The target is a Nudix hydrolase domain-containing protein from Chloroflexota.

Target sequence: MENFDLDRIIDSKKIYQGSIINVKIDNVLLKTGIKASREVVEHRPAVAIVPVDSENNVLLVRQYRHPAKSDLLEVPAGMIEIGEEPEMAAIRELQEEVGYTSRNLRLLFGFWTSPGFTDEYIYGYLAQDLVERRLPRDFDEDISVEKIPIKRIQKLIRLGEIQDAKSIALLMTLETTM

Starting minibinder: MLTEEEVRKKLWEMTPEEFSELYRSAKNVTEEEKIEMAIVYADMILTKAKGIELSDEYVKFMVSIMNR

Predicted complex (target, then binder):
Amino acid sequence: MENFDLDRIIDSKKIYQGSIINVKIDNVLLKTGIKASREVVEHRPAVAIVPVDSENNVLLVRQYRHPAKSDLLEVPAGMIEIGEEPEMAAIRELQEEVGYTSRNLRLLFGFWTSPGFTDEYIYGYLAQDLVERRLPRDFDEDISVEKIPIKRIQKLIRLGEIQDAKSIALLMTLETTM
Amino acid sequence: MLTEEEVRKKLWEMTPEEFSELYRSAKNVTEEEKIEMAIVYADMILTKAKGIELSDEYVKFMVSIMNR
Repeated sequence: MENFDLDRIIDSKKIYQGSIINVKIDNVLLKTGIKASREVVEHRPAVAIVPVDSENNVLLVRQYRHPAKSDLLEVPAGMIEIGEEPEMAAIRELQEEVGYTSRNLRLLFGFWTSPGFTDEYIYGYLAQDLVERRLPRDFDEDISVEKIPIKRIQKLIRLGEIQDAKSIALLMTLETTM
Repeated sequence: MLTEEEVRKKLWEMTPEEFSELYRSAKNVTEEEKIEMAIVYADMILTKAKGIELSDEYVKFMVSIMNR
């Protein structure tokens, strides 16, 4: 059992306001009485979904990630919109990114992605009982989904074929939650 | 009390925040019905973005929910 006093924010200076992130400097008073500066990247909370089909495949997406300058194999994920409940966001993101819906959605756990500098928080879901759900116009779009047997997932992580942290965190729990 | 036409109009005009309030406040719904509401929500968002109307099946389901 831990009791922590929060640092007291003396003031905050906004540095950047973007479409995805905001950056600020918080000047804080530590409980030792020392003043310090904290660089903070604000990011809306997000959902990430592990979609598992009836044949025990995980449906992953491959996304180009500009900061990494690489295509990464990832679980479908996206930001929670203002006012949106996390499970509603999860079903929306699942349909939007992989063209499936789910009648069996379970929250696995939530986690901070990089709390040393950002408040980004992710709600991780398991989605089972998948049903393909593509809108009529989506048949003209290339939705690329990679189906990977669950039994191969840990090997792909060990080999560095899956390098996305939220994906690793959620995928490593599959055998213990299934 | 609400008709299919009235529900279809309400859903078309509804923001994500308004639907989320409906989702949180829905009376006498099962867990399966809660999931179906979330499925309708996802379809509503995506169909509106593409200029497509929500299916009659989903509207009828929401009529059942909203008249409780």

Every structure and binding effect here is computed rather than measured.

E36F+I52Q: keep or toss, binding-wise?

Result: Either; predicted binding is about the same. The binder's E36 forms a salt bridge with target R103, which F36 cannot replace. Binder I52 rests against target P136 and R137, while Q52 only grazes P136. A new salt bridge from binder D43 to target R133 may offset these losses. The starting sequence remains the parent, the best design so far and the base for the next swap.

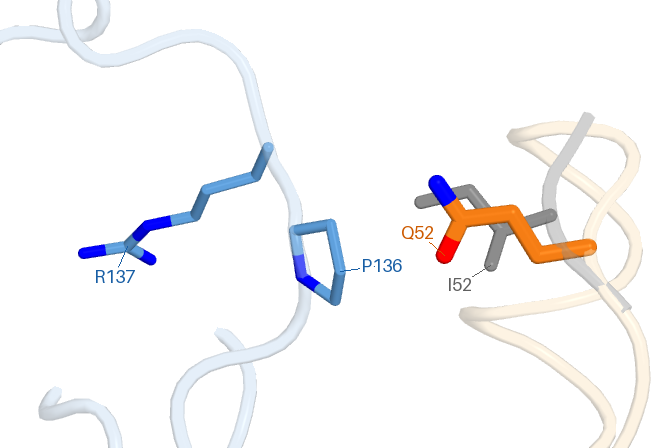
I52Q beside target P136 and R137, with the old side chain gray, the new one orange and target residues blue. The close-ups each come from a single predicted structure, whose polar contacts are dashed; some don't hold up in repeat predictions, and the text doesn't count them.

Would you keep the I35M design or drop it?

Result: Keep it; predicted binding improves. On the binder's third helix, I35 touches only target R103, whereas M35 also reaches I91 and L105. Methionine is longer and unbranched, which probably lets it settle against these hydrophobic side chains. This design becomes the parent.

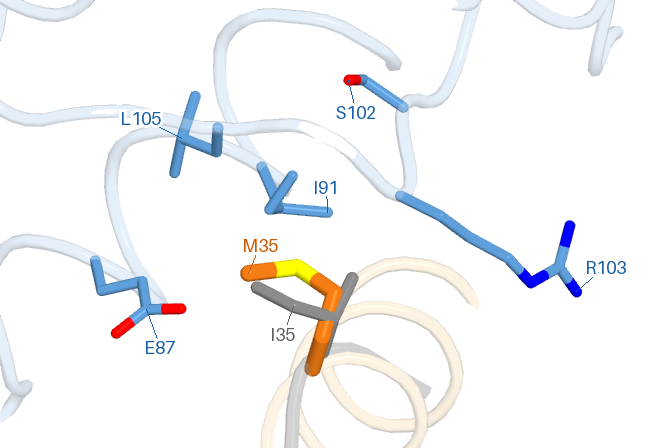
I35M among target E87, I91, S102, R103 and L105.

Does L46M improve, impair or maintain binding?

Result: It likely maintains it. Farther along the third helix, M46 preserves leucine's contacts with target Q95 and E96 and adds L135. The extra contact brings no clear predicted benefit, so the parent keeps L46.

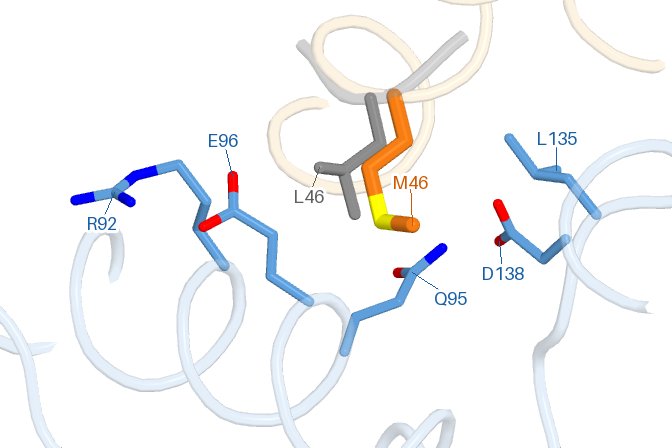
L46M near target R92, Q95, E96, L135 and D138.

A38L+A42G+L46M: keep or toss?

Result: Keep; modelled binding improves. Binder A38 touches target M88, and the larger L38 covers E87 too. M46 again reaches target L135, while G42 gives up alanine's packing against target I91 and R92, only brushing I91 and Q95. Since L46M alone changes little, L38 is a plausible contributor, but its effect is not isolated. All three swaps enter the parent.

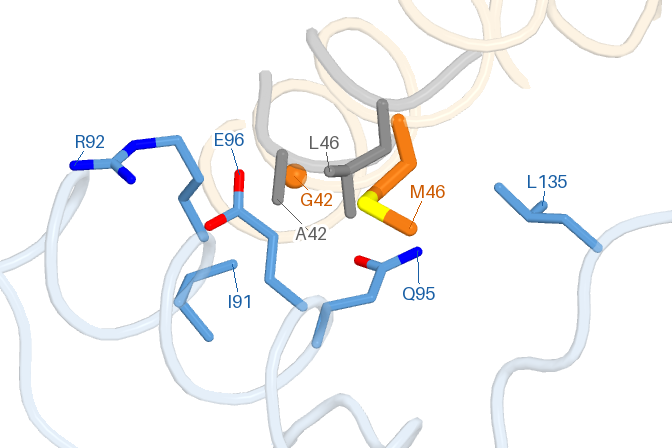
L46M and A42G with target I91, R92, Q95, E96 and L135.

Would you keep D43S or drop it?

Result: Drop it; predicted binding suffers. In the middle of the third helix, binder D43 hydrogen-bonds to target Q95 and forms a salt bridge with R133. Serine, shorter and uncharged, hardly reaches Q95 and loses the bridge, which probably explains the decline.

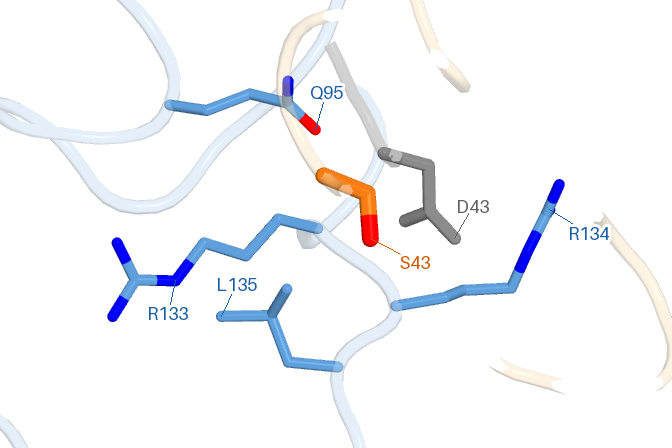
D43S facing target Q95, R133, R134 and L135.

Do you expect Y23F+R24I+G42A to improve, impair or maintain binding?

Result: It likely maintains it. On the binder's second helix, F23 lacks the hydroxyl that bonds to target E87 and also loses contact with M88. I24 still lies against target E85 but cannot form arginine's salt bridge. Meanwhile, A42 regains packing against target I91 and R92. Gains and losses may cancel, and the parent stays unchanged.

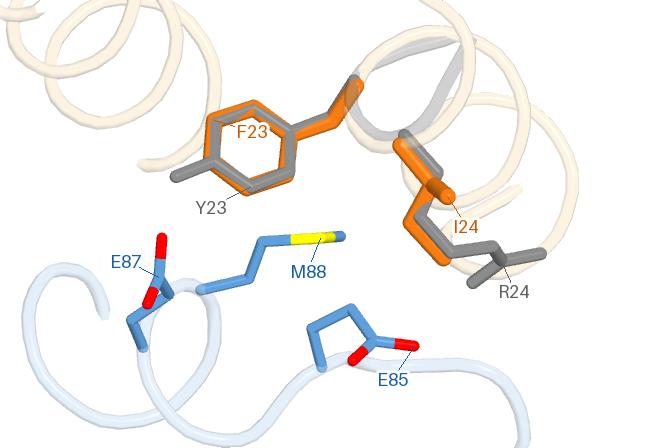
Y23F and R24I beside target E85, E87 and M88.

Y41R+M46N: keep or toss, as far as binding goes?

Result: Toss; predicted binding is far worse. In the parent, binder Y41 hydrogen-bonds to target E84 and sits against E84 and M88, while binder M46 lies along target Q95, E96 and L135. The new design cannot be placed reliably on the target, so its contacts are unknown. Replacing two largely nonpolar side chains with charged or polar ones may undermine the third helix's packing.

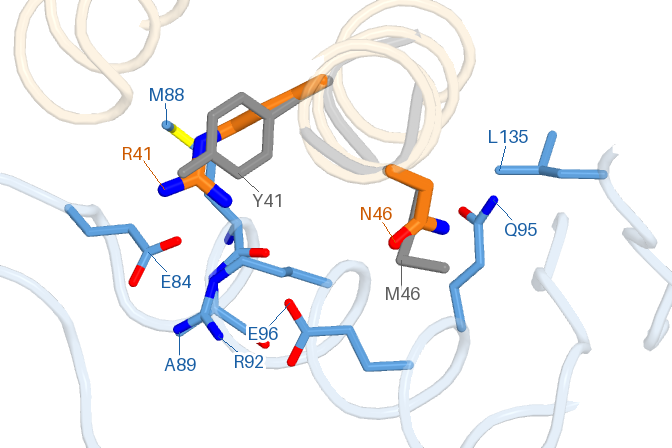
M46N and Y41R laid onto the parent's pose, near target E84, M88, R92, Q95, E96 and L135.

Would you keep the V29L+L38I+I45A design or drop it?

Result: Either way; computed binding hardly shifts. Binder position 29, in a loop, makes no lasting target contact with either side chain. I38 retains target E87 and M88 and adds I91, and A45 still touches target R92 despite its smaller size. Binder S20 and Y23 lose some packing. These hydrophobic exchanges seem tolerated together, but none is carried forward.

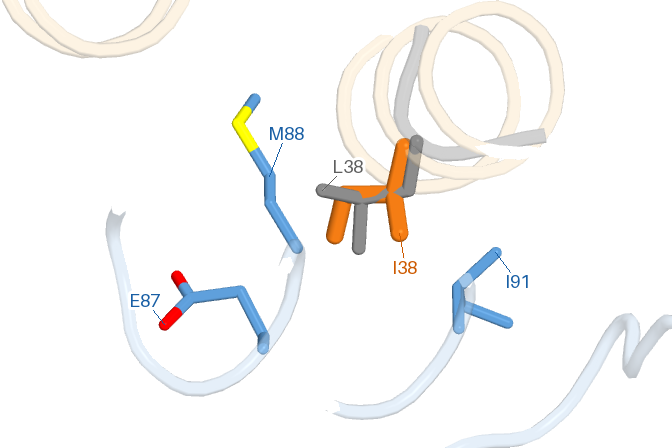
L38I against target E87, M88 and I91.

Will L38Y+I52Y improve, impair or maintain binding?

Result: It likely impairs it severely. Y38 adds a hydrogen bond to target E87 and contact with I91. In the binder's loop, where I52 only skims target P136, Y52 lies against L135, P136 and R137 and bonds to the R137 backbone. However, binder S20, Y23 and M35 each lose a packing contact. The bulky rings may disturb the surrounding fit, though the contacts do not readily explain so large a decline.

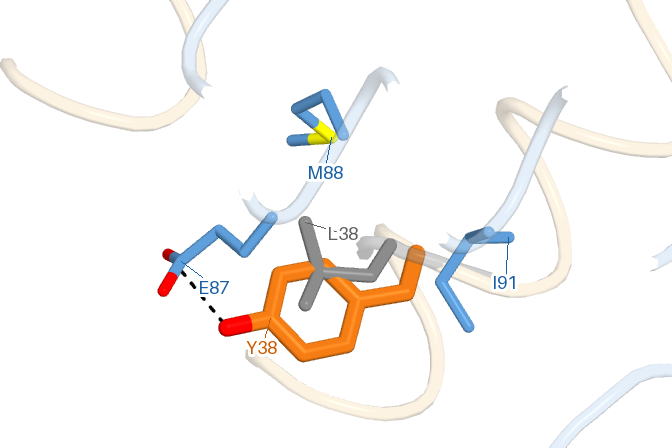
L38Y against target E87, M88 and I91.

M35A+E36K+L38M: keep or toss?

Result: Toss; modelled binding worsens sharply. A35 loses methionine's contacts with target I91, R103 and L105. K36 breaks the salt bridge to target R103, and binder I39 slips from R103 to T101. M38 retains leucine's contacts and adds target I91. Losing the hold around R103 is the likeliest cause, although the swaps are not tested separately.

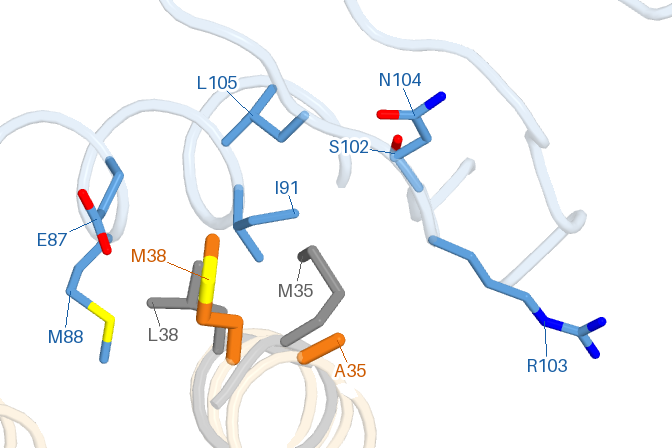
L38M and M35A with target E87, M88, I91, R103 and L105.

Would you hold on to E36D or drop it?

Result: Either way; predicted binding stays level. Aspartate is one carbon shorter than glutamate but still forms the salt bridge with target R103, so either acid appears to serve. The parent keeps E36.

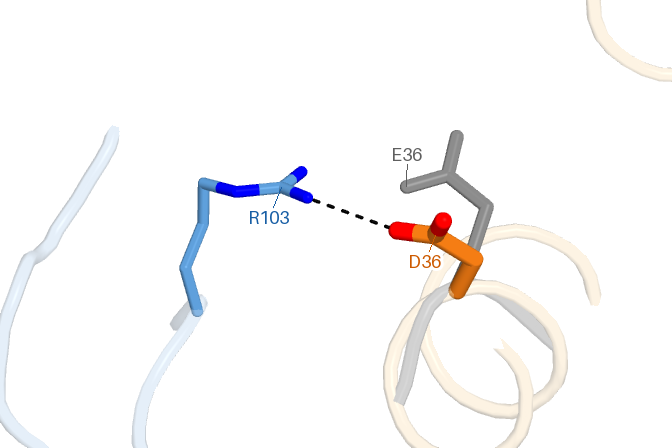
E36D beside target R103.

What is your estimate for D43E: improved, impaired or maintained binding?

Result: Likely maintained. The longer acid preserves both the hydrogen bond to target Q95 and the salt bridge with R133, although binder M35 loses touch with target I91. Set beside D43S, this suggests that the carboxylate matters more than its exact reach. The parent keeps D43.

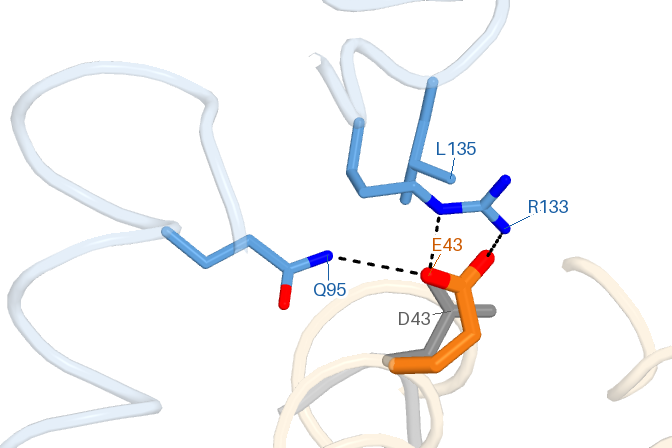
D43E facing target Q95, R133 and L135.

Y41N+D43E+M46A: keep or toss, binding-wise?

Result: Toss; predicted binding is much weaker. N41 loses tyrosine's hydrogen bond and scarcely meets target E84 and M88. A46 retains target L135 but no longer reaches Q95 or E96. E43 preserves its polar contacts and is tolerated alone, so the damage probably comes from shrinking binder position 41, position 46 or both.

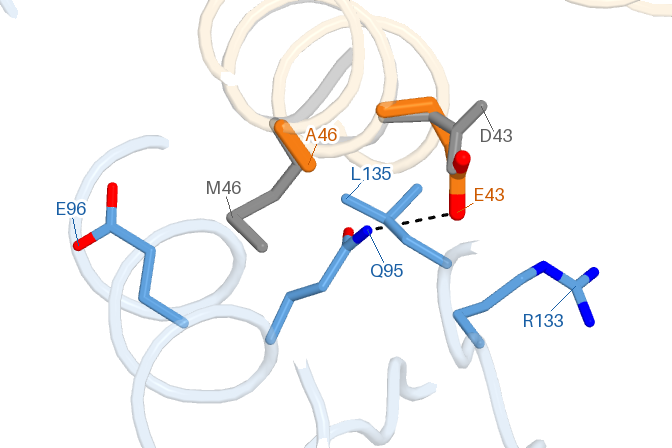
D43E and M46A with target Q95, E96, R133 and L135.

Would you keep the F19Y+Y41R design or drop it?

Result: Drop it; computed binding suffers badly. On the second helix, Y19 touches target M88 just as phenylalanine does. R41 still lies against target E84 and M88 and trades a hydrogen bond for a salt bridge with E84, but it brings positive charge close to target R92. That repulsion, or the missing aromatic ring, may outweigh the bridge. Every design replacing Y41 so far fares poorly, though always alongside other swaps.

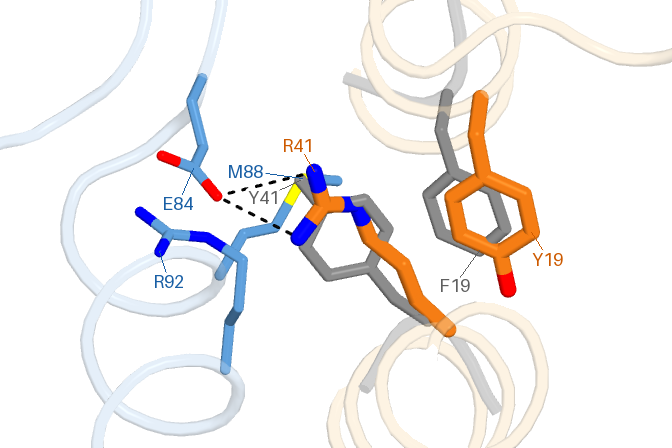
Y41R and F19Y near target E84, M88 and R92.

Should I39Y improve, impair or maintain binding?

Result: It likely impairs it greatly. Binder I39 rests against target R103. Tyrosine keeps that contact, adds packing against target S102 and hydrogen-bonds to its backbone. Yet binder M35 loses target I91 and L105, and binder E36 loses its bridge to R103. The large ring seems to win its own contacts by displacing its neighbors on the helix.

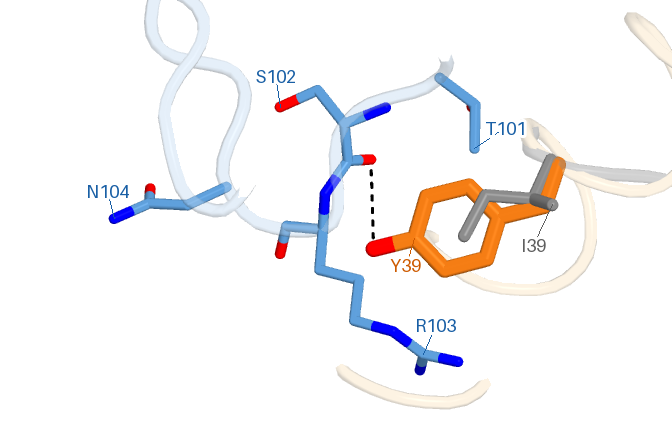
I39Y along target T101, S102, R103 and N104.

G42A+V63A: keep or toss?

Result: Keep; predicted binding improves. Where G42 only brushes the target, alanine's methyl group meets target I91 and R92, and alanine also generally stabilizes helices better than glycine. Position 63, on the binder's fourth helix, has no stable target contact before or after. Binder Y58 gains a hydrogen bond to target R133 as binder D43 loses its salt bridge there. Restored packing is a reasonable explanation, but G42A brings no net gain alongside Y23F+R24I, and V63A may contribute indirectly. Both swaps are carried forward.

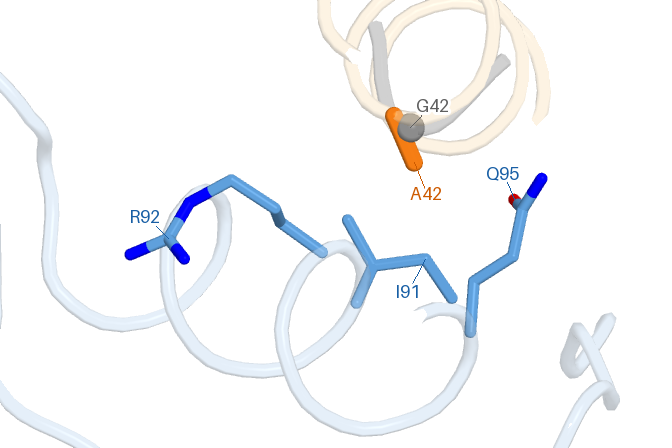
G42A beside target I91, R92 and Q95.

This last design is the best overall, with far better predicted binding than the start and a confidently modelled interface. It carries I35M+A38L+L46M+V63A, position 42 having returned to alanine.

Final sequence: MLTEEEVRKKLWEMTPEEFSELYRSAKNVTEEEKMEMLIVYADMIMTKAKGIELSDEYVKFMASIMNR

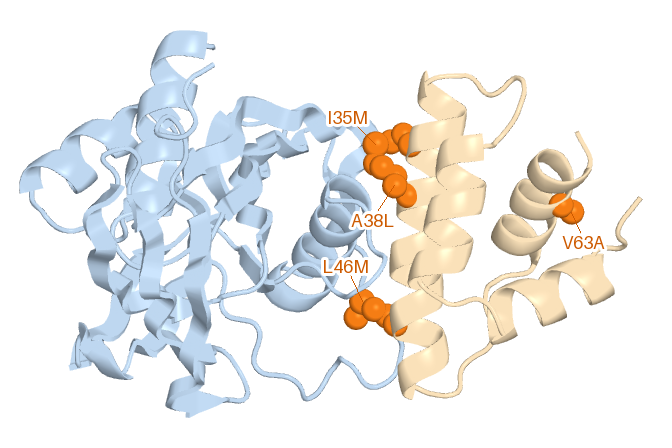
The whole final complex, with the target pale blue, the binder pale orange and side chains that differ from the start as orange spheres.

Against this target, the predictions favor a binder whose third helix lays moderately sized hydrophobic side chains along the surface. Methionine at binder position 35, the only swap to help on its own, reaches target I91, R103 and L105. Leucine or isoleucine suits position 38 over target E87 and M88, isoleucine suits 39 beside target R103, and alanine suits 42 against target I91 and R92. Tyrosine is favored at 41, bonding to target E84 and covering M88, and methionine or leucine at 46, along target Q95 and E96.

Around this core, the models favor an acid at binder position 43 for target Q95 and R133. Either acid at 36 pairs with target R103, though that bridge appears dispensable. The binder's second helix covers target G83, E85, E87 and M88, while binder K50, never varied, pairs with target D138 and E141.

The predictions argue against tyrosine at binder position 39 and serine at 43. With less certainty, because the swaps come in groups, they also discourage tyrosines at 38 and 52 together, alanine at 35, small or polar residues at 46, and replacing Y41, whether with a short side chain or with a positive charge next to target R92.